A minibinder against a phage tail assembly protein

The binder covered a mostly helical surface of a phage tail assembly protein, where methionine, leucine and phenylalanine side chains lay among glutamates, glutamines and lysines. No experiments contributed here: all structures and effects on binding were computational predictions.

Target sequence: MGGEAFSCFSGGITSAIKKDKKERKMKEKIIKLENGEELKMREPNVRVLKNATNKSEKEMEQTICMIAALTNKQESEIEDLNLKDFKALQDALKDFLVEAGVIA

Starting binder, 75 residues: MDFFTRASIQLNSKVLSRARREIDRDGDDPRTRRRLRKKLRDARDIYKDLLKDYPDAPELQRGLKMAEELLAMVN

Predicted structure:
């Protein structure tokens, strides 16, 4: 995977003029599960992608690995989700990777 | 076929294989049947959605058929 690093901040304008620029932390997406619980998924970075690729050749396992890391859950917790909730998390991850230019 | 579609197929297939084993083991238990109905409906719906993008994919057609057959066993 030869995509650019997940560098999503443009060096944040200095803290001196920070009213409308301090939002450069890290983007998060909120995913609402069927039971009403909301999970926060962080923006992926190169380390998350690398660790997932090293974990397995299977796309399912790589996806589980990335989602777990980005939501601060154990992989077993992600594996136990129902399929619709897993799909919602997968769609959020896909949106991040499209936004980053890693995938089309 | 893109990366995430392949991930979904792999996961759905695992869910169906597990559901079949649970039916064989505990398929008469009402709590097991209720839990499996939810899982199998979700799997069926995922296959239906994937078939919108890949209507001629044989593995998706087989997956949908299997999900429907298993669901009929626990309905």
């Amino acid at each position: 995977m030869g995509g650019e690093a997940f560098s999503c901040f443009s060096g944040g304008i200095t803290s001196a003029i920070k009213k409308d620029k301090k939002e450069r932390k890290m983007k998060e997406k909120i995913i609402k599960l069927e039971n009403g619980e909301e999970l926060k998924m962080r923006e992926p970075n190169v380390r998350v992608l690398k660790n997932a690729t090293n974990k397995s050749e299977k796309e399912m396992e790589q996806t589980i690995c990335m989602i777990a890391a980005l939501t601060n859950k154990q992989e077993s917790e992600i594996e136990d989700l129902n399929l619709k909730d897993f799909k919602a998390l997968q769609d959020a991850l896909k949106d991040f990777l499209v936004e980053a230019g890693v995938i089309a | 076929m893109d990366f995430f579609t392949r991930a979904s197929i792999q996961l759905n297939s695992k869910v169906l294989s597990r559901a079949r084993r649970e039916i064989d083991r505990d398929g008469d238990d009402p709590r097991t049947r209720r839990r499996l109905r939810k899982k199998l409906r979700d799997a069926r719906d995922i296959y239906k959605d994937l078939l919108k993008d890949y209507p001629d994919a044989p593995e998706l057609q087989r997956g949908l058929k299997m999900a429907e057959e298993l669901l009929a066993m626990v309905n």

The binder's first helix supplied most of the starting contacts, from F3 to V15, while K38, D42 and I46 met the target from the second helix. A script chose each change and applied it to the current lead, the best design up to that point.

Introduced into the binder's first helix, T5→V was a setback for predicted binding. Neither side chain touched the target consistently. Binder D42 lost its packing against target K84, but the contacts offered no direct explanation at the changed site.

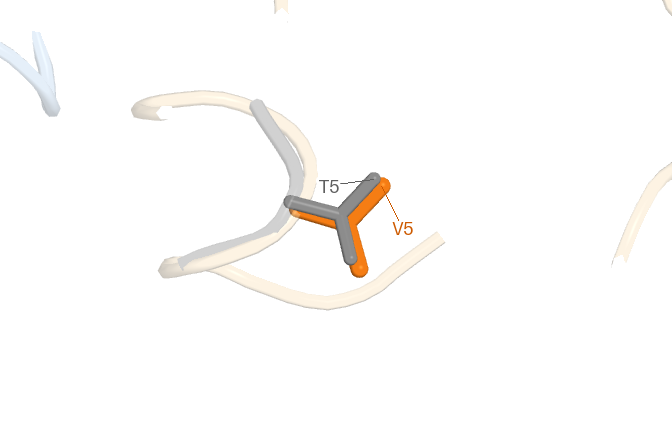
T5→V, with the old side chain gray and the new one orange; target residues, blue in close-ups, are too distant to appear here. Throughout, dashed lines are the polar contacts of just the one model drawn; the discussion ignores those that don't recur across predictions.

A7→H appeared to impair predicted binding severely. Binder A7, in the first helix, had rested against target E59, and with histidine the binder could not be placed reliably. The ring probably needed more room than the site offered.

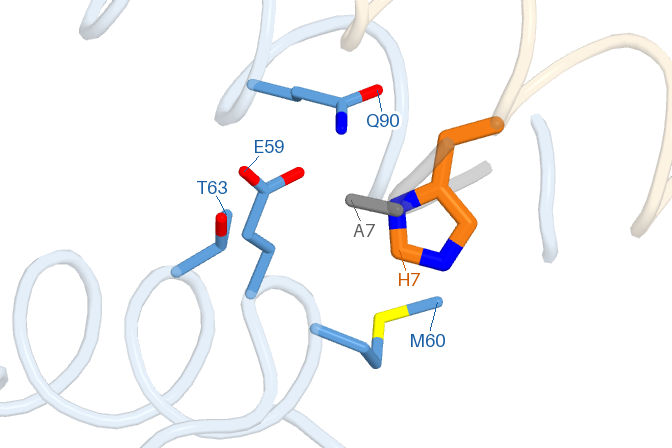
A7→H with target E59, M60, T63 and Q90.

For Q10→R, the prediction was much weaker binding than the current lead's. From the first helix, glutamine had hydrogen-bonded to the backbone of target E59 and M60, bonded to the E59 side chain and packed against M60. Arginine gave no dependable model of the complex, suggesting that a charge complementary to E59 could not replace the amide's fit.

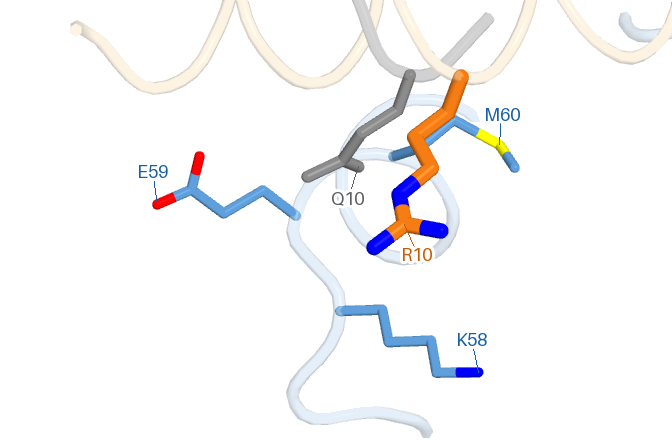
Q10→R with target K58, E59 and M60.

Owing to D42→E in the second helix, the modelled complex weakened. Aspartate had lain against target L83 and K84, close to the like charge of target E34. Glutamate avoided that charge but kept only L83, so losing K84 may have outweighed any relief from repulsion.

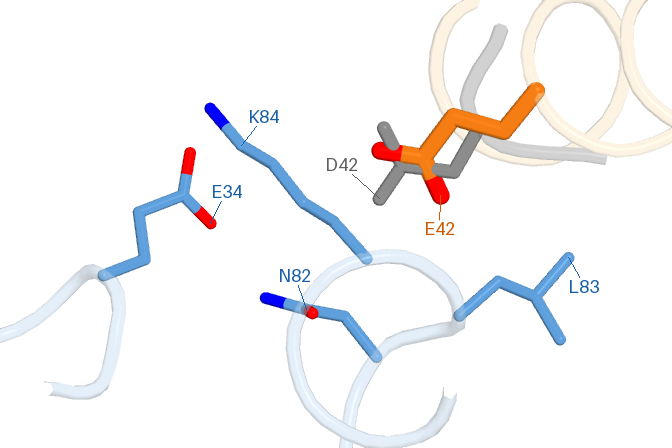
D42→E with target E34, N82, L83 and K84.

For K38→R, the computed binding verdict was unfavorable. This second-helix lysine had formed a salt bridge with target E34, whereas arginine found no lasting partner, and binder D42 came away from target K84. Keeping the positive charge was apparently not enough. The starting design remained the current lead.

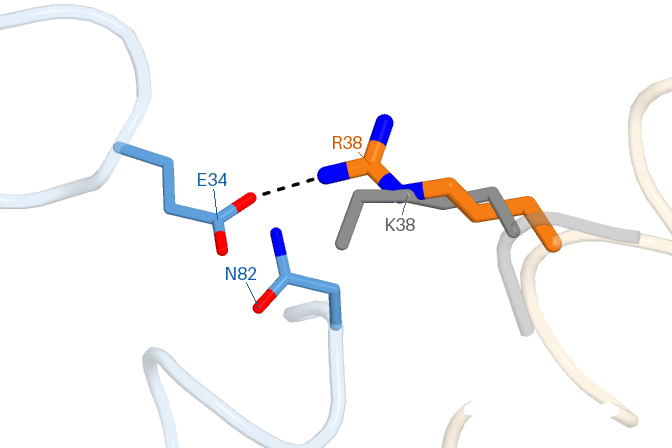
K38→R with target E34 and N82.

Introduced into the first helix, N12→M was a large improvement for predicted binding. Asparagine had only grazed target L83, while methionine packed against it, and binder D42 gave up its own contact there. A flexible, nonpolar side chain plausibly covered the leucine better than polar ones had. This design became the current lead.

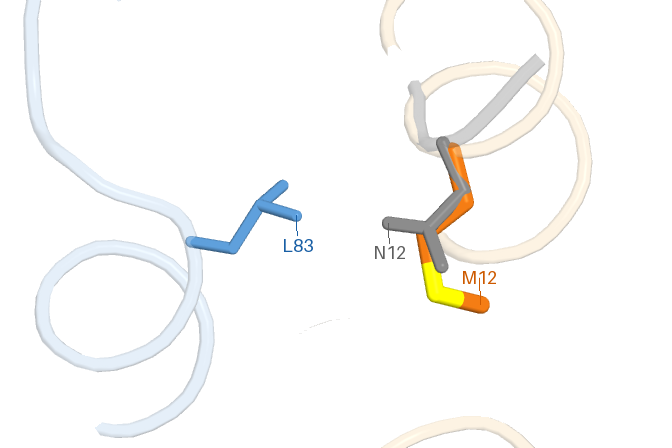
N12→M with target L83.

F4→Y appeared to impair modelled binding greatly. In the current lead, this first-helix phenylalanine nestled among target T63, Q90, L93, K94, L97 and I103. Tyrosine kept the hydrogen bond from its backbone to Q90 but lost T63, L93 and L97. Its hydroxyl probably prevented the ring from settling into a largely nonpolar pocket.

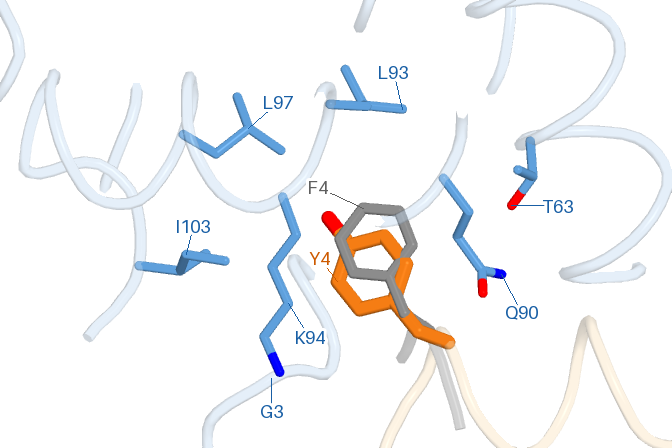
F4→Y with target T63, Q90, L93, K94, L97 and I103.

For L50→Y, the prediction was stronger binding than the current lead's. Leucine, in the second helix, had made no persistent contact. Tyrosine lay against target K87 and hydrogen-bonded to target Q90, so both its reach and its hydroxyl likely helped. The current lead now carried N12→M + L50→Y.

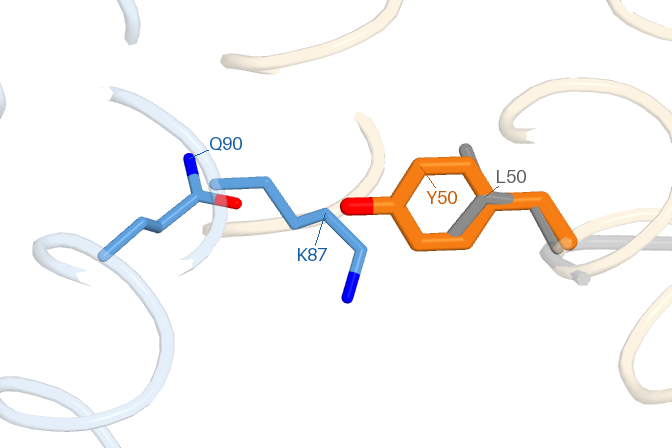
L50→Y with target K87 and Q90.

With D49→E, the complex was predicted to hold about as well as before. The longer side chain reached from the second helix to form a salt bridge with target K87, where aspartate had lacked a regular partner. Exposed charge pairs often gain little because water competes for them, which may have applied here. The change was not kept.

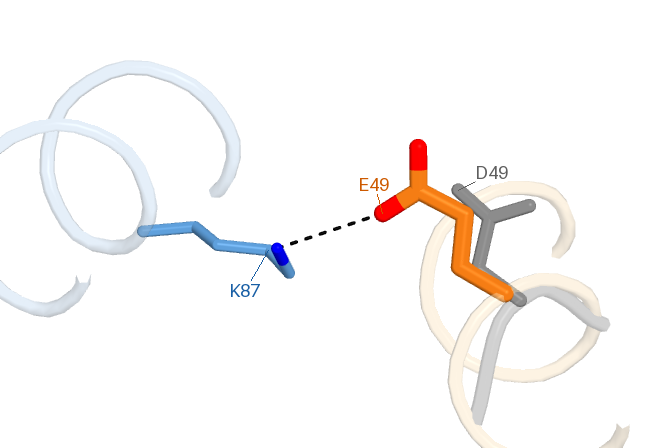
D49→E with target K87.

For K14→Y, the verdict on predicted binding was unfavorable. Lysine had leaned on target M60 from the first helix, and tyrosine did not maintain any target contact. Lysine's flexible carbon chain may have followed the methionine in a way that a rigid ring could not.

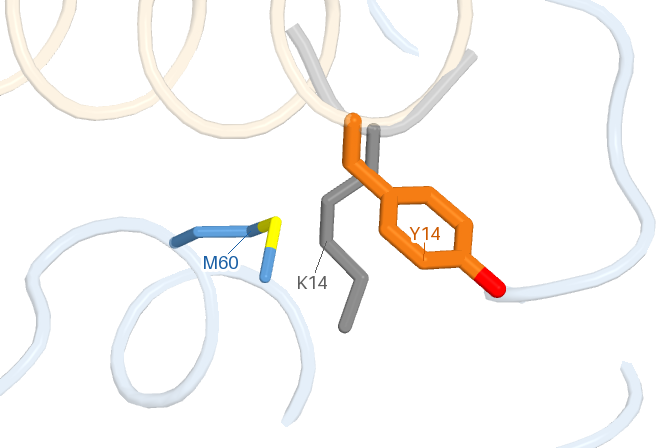
K14→Y with target M60.

Introduced into the second helix, K48→Q was a neutral change for predicted binding. Neither residue engaged the target steadily, which was consistent with the outcome, and the current lead kept its lysine.

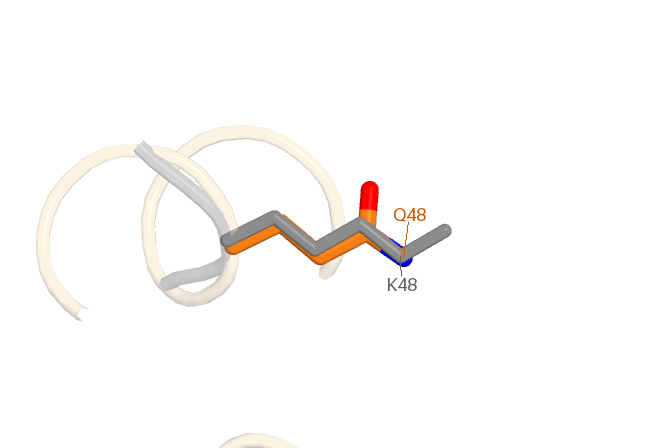
K48→Q, with no target residue near enough to draw.

Q10→F appeared to impair computed binding sharply. Phenylalanine still touched target M60 but could not supply glutamine's hydrogen bonds. Packing around M60 also shifted, with binder A7 gaining contact and binder L11 and K14 losing it. Together with the arginine result, this pointed to a need for glutamine's particular bonding geometry.

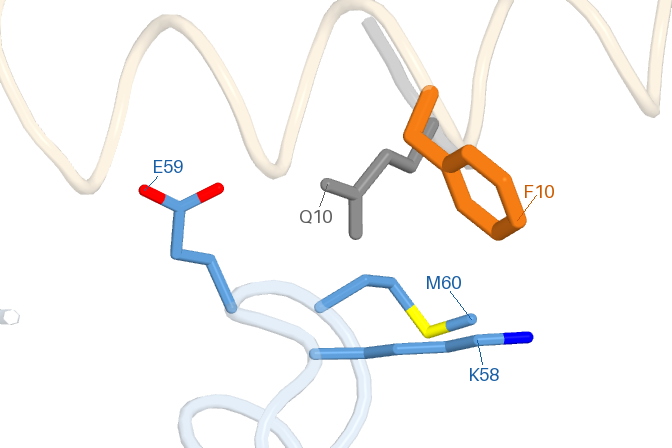
Q10→F with target K58, E59 and M60.

For A7→M, the call was far weaker predicted binding than the current lead's. Alanine had fitted against target E59, whereas methionine left the binder's placement uncertain. Since a flexible nonpolar chain fared as poorly as histidine, size was the likely shared problem.

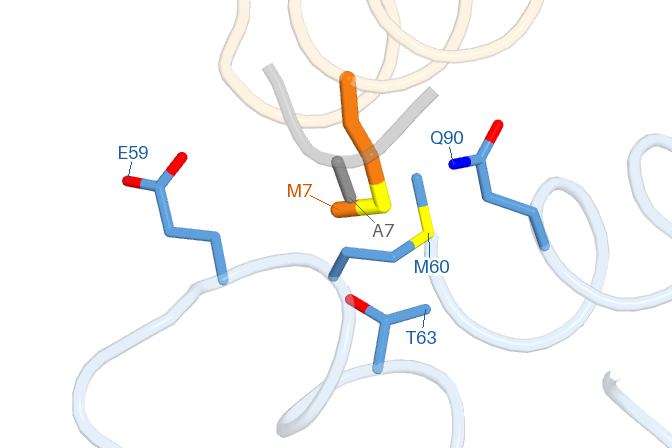
A7→M with target E59, M60, T63 and Q90.

Owing to R6→A in the first helix, the complex was predicted to weaken. Alanine still packed against target E59, as arginine had, but the salt bridge to it was gone. That charge pair therefore seemed to contribute something beyond simple contact.

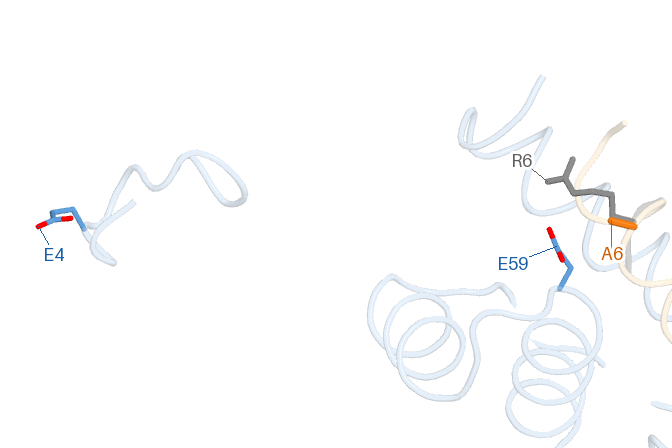
R6→A with target E4 and E59.

For S8→T, the computed binding verdict was strongly unfavorable. Threonine preserved serine's hydrogen bond to target Q90, yet binder F4 lost its backbone bond to that residue and binder L11 lost contact with target L83. The extra methyl group may have disturbed how the first helix sat on the target.

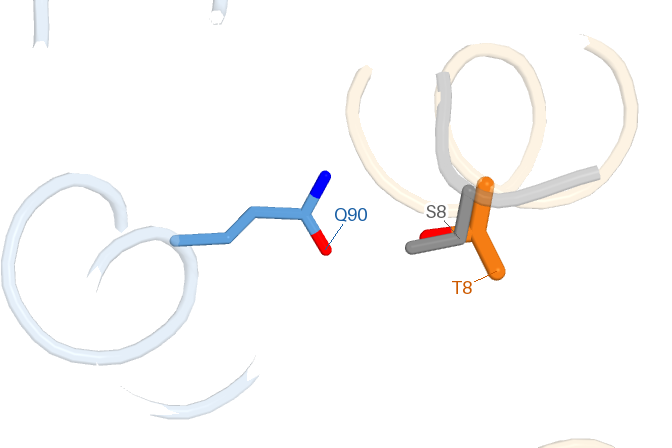
S8→T with target Q90.

Introduced into this binder, Q10→I was a major setback for predicted binding. Isoleucine retained packing against target M60, and binder A7 gained it, but the hydrogen bonds to target E59 and M60 disappeared. Nonpolar contact again seemed a poor substitute for them.

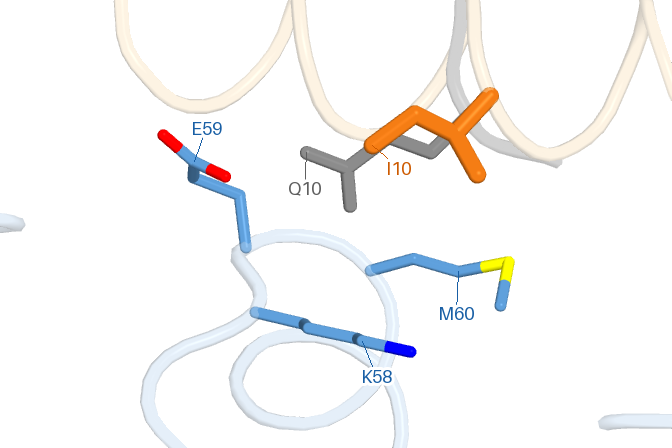
Q10→I with target K58, E59 and M60.

I46→V appeared to impair modelled binding. Isoleucine had spanned target L83 and K87 from the second helix, while the shorter valine reached only L83. Binder D45 gained packing and a salt bridge with target K84, which apparently did not make up for the loss.

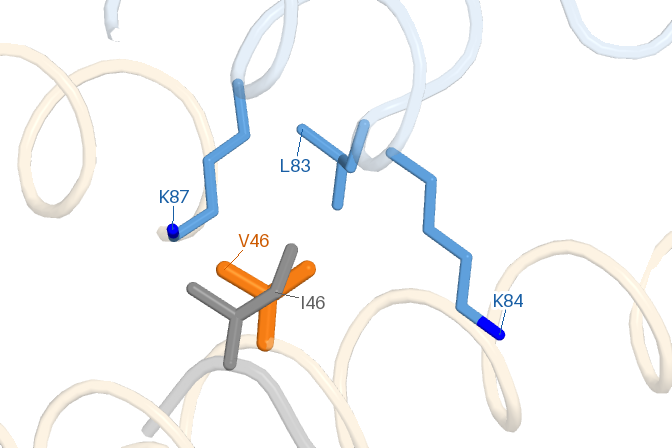
I46→V with target L83, K84 and K87.

For R6→P, the prediction was greatly weakened binding relative to the current lead. The change removed the arginine that had packed and paired with target E59, and no trustworthy arrangement of the complex emerged. Alanine had also removed the charge, with milder consequences, so proline probably did further harm by distorting the first helix.

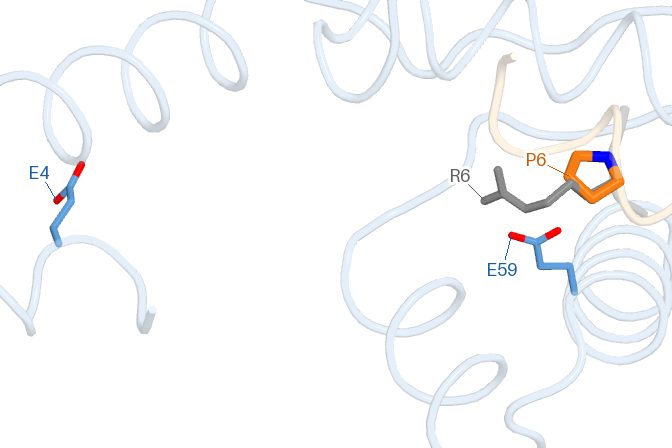
R6→P with target E4 and E59.

The best design overall carried N12→M + L50→Y. It was predicted to bind far better than the starting binder, and its interface was modelled with confidence.

Final sequence: MDFFTRASIQLMSKVLSRARREIDRDGDDPRTRRRLRKKLRDARDIYKDYLKDYPDAPELQRGLKMAEELLAMVN

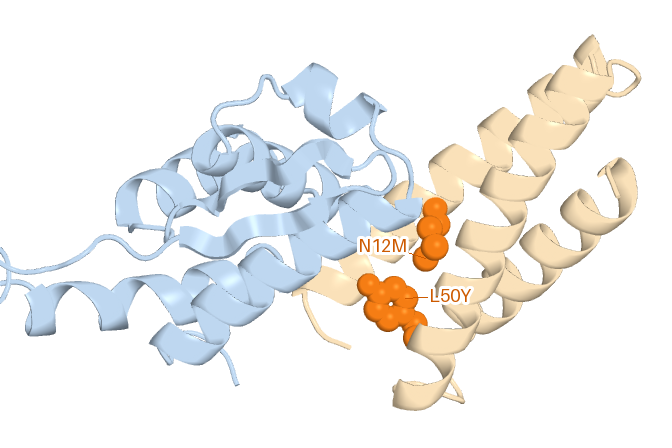
The whole final complex, with the target pale blue, the binder pale orange and the side chains from N12→M + L50→Y as orange spheres.

Against this target, the predictions favored a closely fitted first helix in the binder. Its key residues were F4 in the pocket around target L93 and L97, a small A7 against target E59, an unbranched S8 bonding to target Q90, and Q10 bonding to the target backbone at E59 and M60. Binder R6 supplied a positive partner for target E59, and binder K14 a flexible chain against target M60. Binder D2, F3, L11 and V15 also made contacts but were never varied.

The predicted gains came where contact had been marginal or absent, from nonpolar M12 against target L83 and from the ring and hydroxyl of Y50 against target K87 and Q90. Elsewhere in the binder's second helix, the predictions favored keeping K38 for target E34, D42 for target K84, and I46 for target L83 and K87, even over chemically similar residues. They argued against a ring hydroxyl at binder position 4, valine at 5, alanine or especially proline at 6, bulk at 7, branching at 8, tyrosine at 14, and trading the amide at 10 for charge or nonpolar packing.